Side-chain replacements in a nanobody designed against YjhB

The target was the ADP-ribose pyrophosphatase YjhB, of the NUDIX family.

Target sequence: MSVDPRVDPAVSCVFVCHDDAGRVLLARRGAGARDEPGTWDTGAGALEHGESFADAVRREVREEYTAAALDVQTIGVRNILRSGSHWVAVVNAVRVDPAAVAIGEPHKFDELGWFALDALPSPLHSQLPATIELFRAAAR

Starting nanobody, numbered sequentially along the chain: QVQLQESGGGLVQAGGSLRLSCAASGSTISGKPTTWYRQAPGKQREWVATMFTDRPPKYASSVEGRFTLSRDNAKNTVYLQMNSLKPEDTAVYYCNLAVGLKQYWGQGTQVTVSS

Every structure and effect described here was computed by modelling the complex, and none was measured.

The first candidate, L101W+K102G in CDR3, was predicted to be severely damaging. Binder L101 had rested against target V101 and L112 and formed a backbone hydrogen bond with L112, while binder K102 only grazed the target. The candidate could not be docked reliably. Tryptophan may have been too bulky, or glycine may have loosened the loop, but the two effects could not be separated.

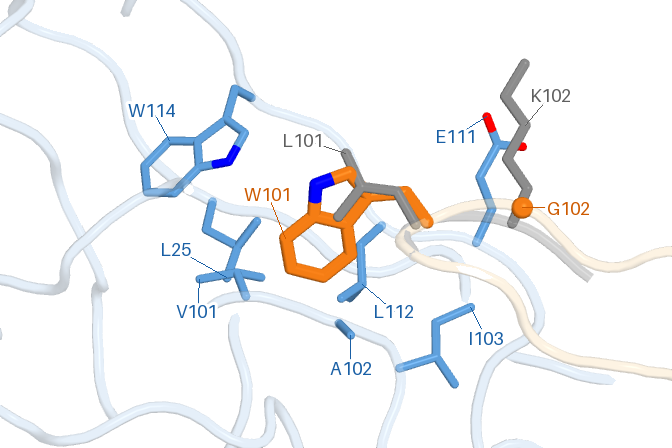
L101W+K102G overlaid on the parent pose near target V101, E111 and L112, with old side chains in gray, new ones in orange and target residues in blue. Dashes in these pictures mark polar contacts in a single prediction; the text goes by what most predictions agree on, which may be fewer bonds.

With Q103N, predicted affinity decreased. Binder Q103 had hydrogen-bonded to the backbone of target P106 and F109 and lain against P106 and D110. The shorter asparagine kept the F109 bond and added a backbone bond with D110, but no longer reached P106. The exchange was apparently unfavorable, even though binder A98 now touched P106.

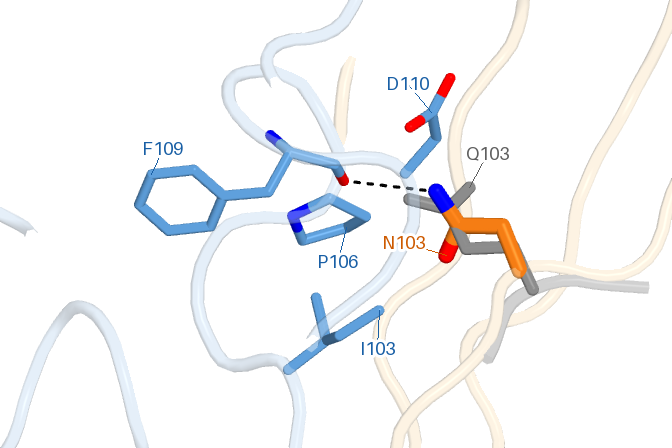
Q103N with target P106, F109 and D110.

The combination F52S+R55P+A98G brought a large predicted loss. In CDR2, F52 had covered target E105 and H107, and R55 had formed a salt bridge with E105; in CDR3, A98 had touched target I103. No credible binding mode remained, plausibly because nonpolar surface and a complementary charge were removed together.

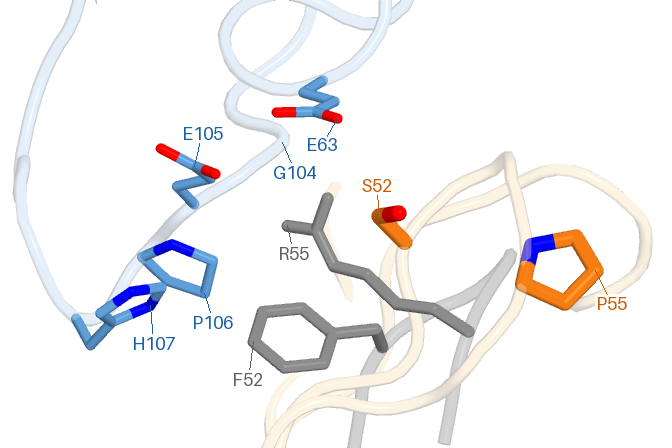
F52S+R55P, two of the three replacements, with target E105, P106 and H107.

P33V, in CDR1, was expected to hurt binding badly. The proline had sat against target G104 and P106, whereas valine touched only P106. Binder F52 also lost its contact with target H107, and binder Q103 its packing against D110, which suggested that the rigid proline helped to position the wider interface.

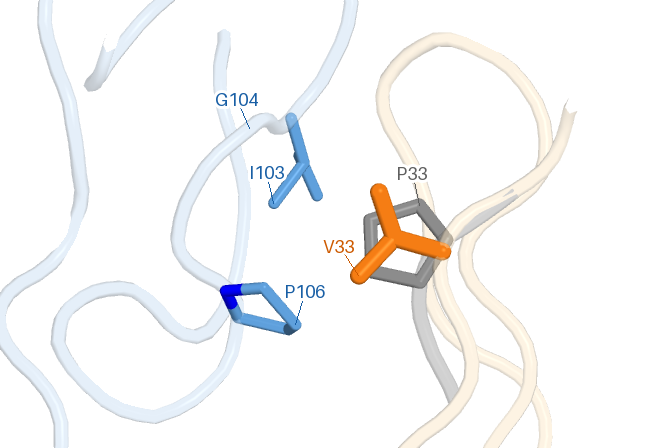
P33V with target I103, G104 and P106.

The S30R+Q103S candidate was predicted to bind more tightly and became the parent sequence. Binder position 30 had no persistent target contact as either residue. Serine at 103 gave up the glutamine's bonds to target P106 and F109 and instead hydrogen-bonded to the backbone of D110, including a bond between the two main chains. Framework residues Y37 and R45 gained contacts with target A31. A small polar side chain may have let CDR3 settle closer to D110, although neither replacement was tested alone.

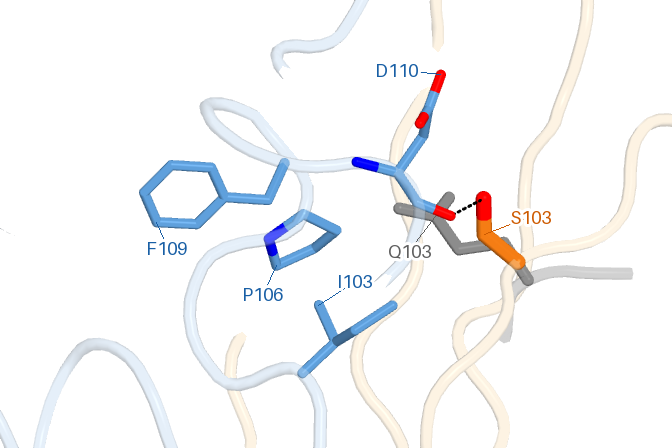
Q103S with target P106, F109 and D110.

R55Y caused a steep decrease in predicted affinity. In the new parent sequence, R55 formed a salt bridge with target E105, lay against E63 and donated hydrogen bonds to the backbone of E63 and G104. With tyrosine, the model found no dependable placement for the nanobody. A neutral aromatic ring was probably a poor substitute for a flexible cation beside two glutamates.

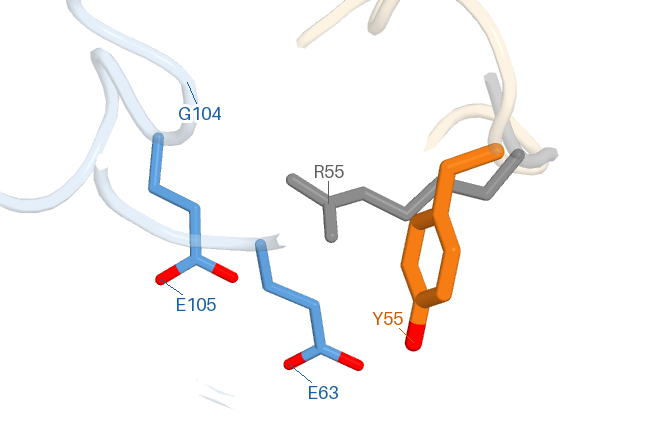
R55Y overlaid on the parent pose, with target E63, G104 and E105.

N96G, at the base of CDR3, was predicted to be advantageous and was carried forward. Neither asparagine nor glycine made lasting contact with the target, but binder T35 now packed against target P106. The benefit was presumably indirect, perhaps arising from extra room for neighboring side chains.

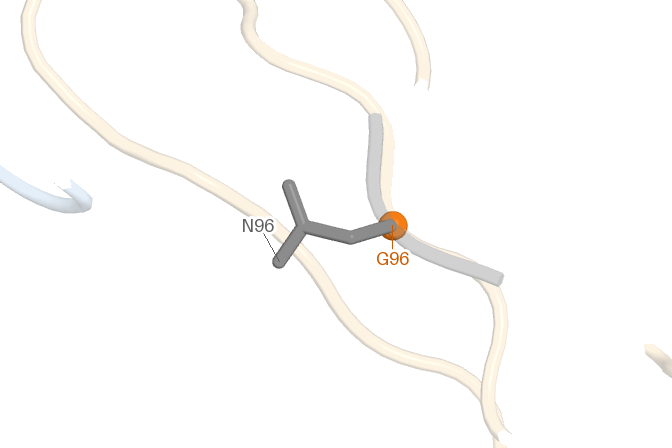
N96G, with no target residue close enough to be drawn.

K102E gave a large predicted loss. Binder K102 had lain along target E111, and the charge reversal left the complex without a well-defined arrangement. Repulsion was the likely cause, since the new carboxylate would have faced the acidic pair D110 and E111 on the target.

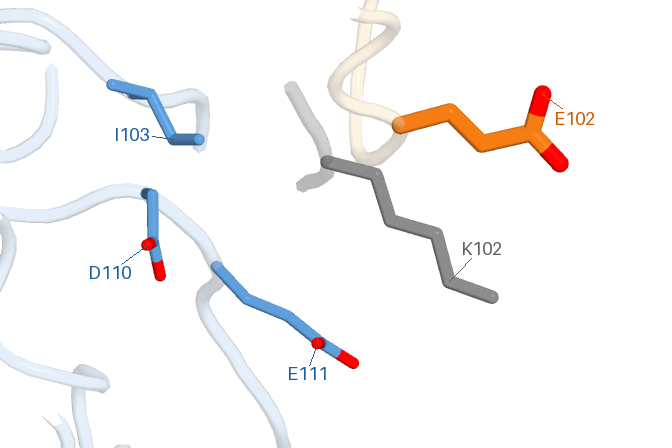
K102E overlaid on the parent pose, with target I103, D110 and E111.

The T34P+L101F+K102L candidate was predicted to bind much more weakly. Phenylalanine kept the leucine's contacts with target V101 and L112 and extended to G113 and W114, so a larger footprint was no guarantee of improvement. Leucine at binder position 102 still touched target E111 but offered it no positive charge. Proline at 34 lost the threonine's faint contact with target P106, and binder S103 lost one hydrogen bond to the D110 backbone. Any of the three replacements could have been responsible.

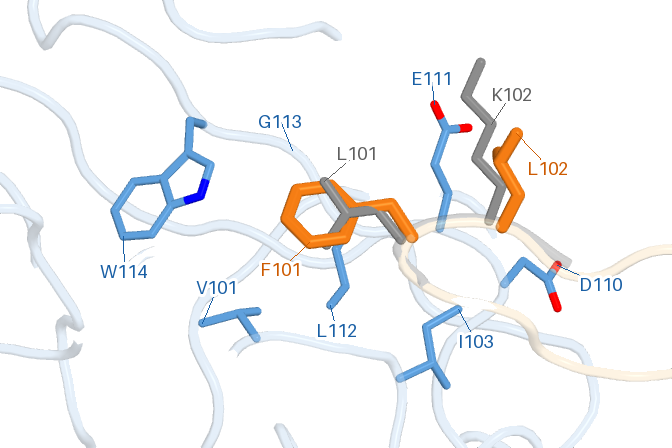
L101F+K102L with target V101, E111, L112, G113 and W114.

P33I was predicted to be highly damaging. Isoleucine preserved the proline's contacts with target G104 and P106, yet binder T35 parted from P106 and binder S103 lost a bond to the D110 backbone. Taken with the valine result, this suggested that the position depended on proline's shape or backbone constraint more than on hydrophobicity.

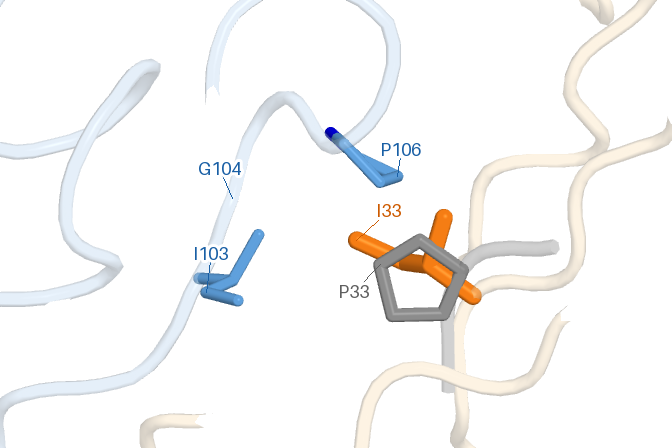
P33I with target I103, G104 and P106.

For P33I+K58R+S103D, predicted affinity fell sharply. Binder K58 had only brushed target H107, whereas S103 had been bonded to the backbone of D110. The candidate had no convincing docked structure. Aspartate beside target D110 may have been repelled, but P33I alone had already produced a large predicted loss, so little could be concluded about the other two replacements.

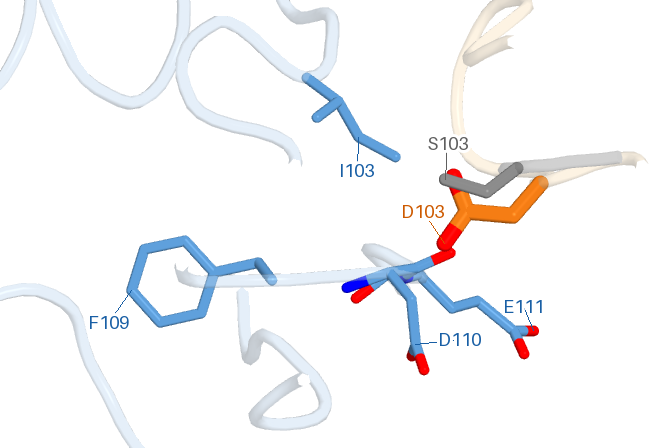
S103D overlaid on the parent pose, with target F109, D110 and E111.

K32N+F52L+K58E produced a predicted gain and was adopted as the parent sequence. Binder position 32 remained without a stable target contact. Leucine at 52 kept the phenylalanine's contact with target E105 but released H107, which now formed hydrogen bonds with binder E58 and T50. Binder K102 also moved from simple packing against target E111 to a salt bridge. These polar interactions may have outweighed the proximity of E58 to the like-charged target E105, though the gain could not be assigned to one replacement.

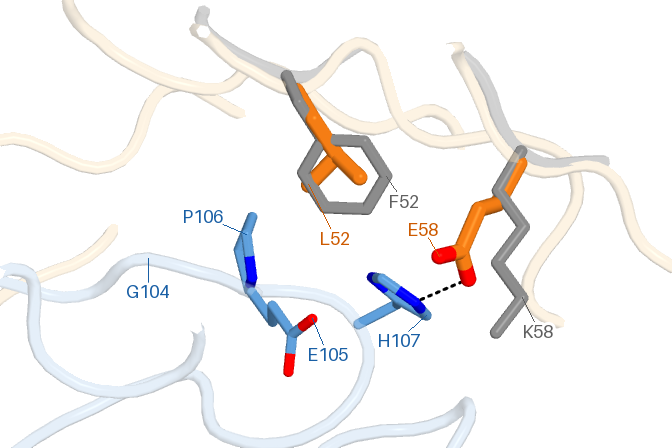
F52L+K58E with target E105, P106 and H107.

G100K was predicted to be tolerated, with essentially no change, and the parent sequence was retained. Lysine kept the glycine's main-chain hydrogen bond with target I103 and added no contact, while binder Y37 lost its contact with target A31. The position seemed to contribute chiefly through its backbone.

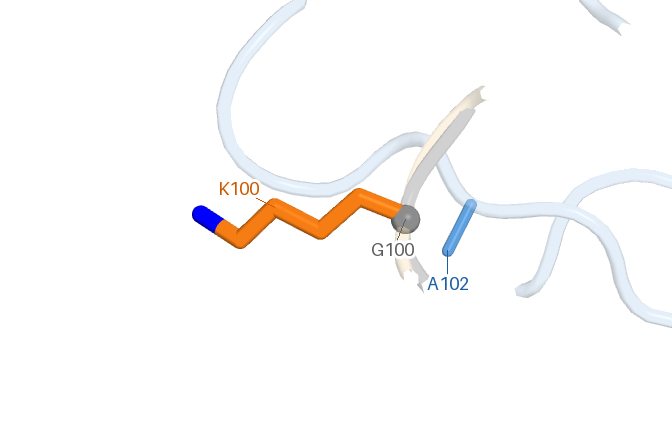
G100K with target A102.

R55K+G100I+L101A was expected to hurt binding. Lysine retained the salt bridges that R55 by then made with target E63 and E105, but lost the arginine's packing against both and its hydrogen bond to the E63 backbone. Isoleucine at 100 preserved the backbone bond with target I103. Alanine at 101 still held target L112 but was too short to reach target V101. Reduced packing at binder positions 55 and 101 was a plausible cause, although their shares were unresolved.

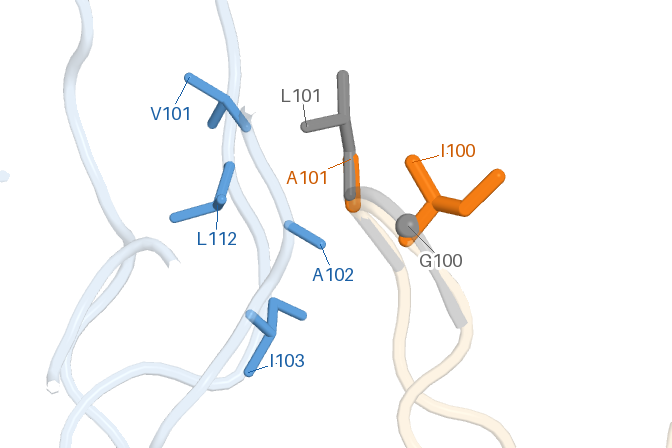
G100I+L101A with target V101, A102, I103 and L112.

With T35E, the nanobody was predicted to bind more weakly. The threonine had made only marginal contact with target P106 and H107, whereas glutamate packed against P106 and hydrogen-bonded to the H107 backbone. However, the bond from binder T50 to H107 and the salt bridge from binder K102 to E111 both disappeared. The longer, charged side chain appeared to gain its contacts at the expense of more useful ones.

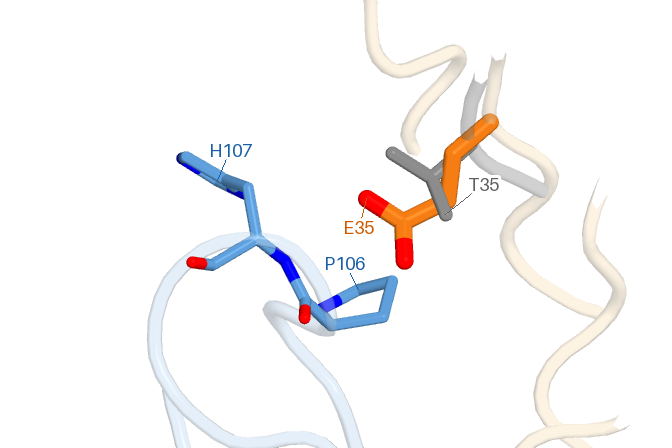
T35E with target P106 and H107.

The best design overall therefore carried S30R+K32N+F52L+K58E+N96G+Q103S. It had a confidently modelled interface and showed a large predicted gain over the starting nanobody.

Final sequence: QVQLQESGGGLVQAGGSLRLSCAASGSTIRGNPTTWYRQAPGKQREWVATMLTDRPPEYASSVEGRFTLSRDNAKNTVYLQMNSLKPEDTAVYYCGLAVGLKSYWGQGTQVTVSS

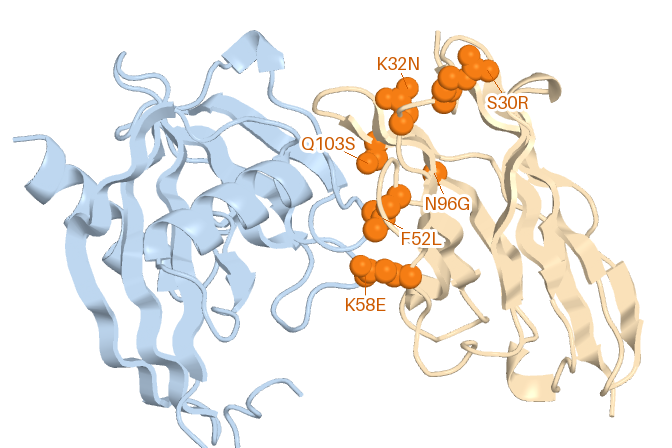
The final complex, with the target in pale blue, the binder in pale orange and the side chains that differ from the start as orange spheres.

Overall, the predictions favored a binder that gripped the target segment from V101 to L112 and complemented its acidic residues. Binder R55 supplied a positive charge for target E63 and E105, and binder K102 did the same for E111. Proline was preferred at binder position 33, against target G104 and P106, while T50 and E58 gave target H107 polar partners next to the nonpolar L52. In CDR3, the favored arrangement combined backbone bonds to target I103, D110 and L112 with a medium-sized hydrophobic residue at 101 and a small polar serine at 103. Glycine was favored at 96, and position 100 accepted lysine as well as glycine. Framework residues Y37, W47 and W105 added aromatic packing against target A31, H107 and D110, respectively.

The predictions argued against branched residues in place of binder P33, tyrosine at 55, glutamate at 35 or 102, and asparagine at 103. Aromatic residues or alanine at 101 were also disfavored, though only as parts of combined replacements. Added contacts at one position were not predicted to pay when established hydrogen bonds or salt bridges were lost elsewhere.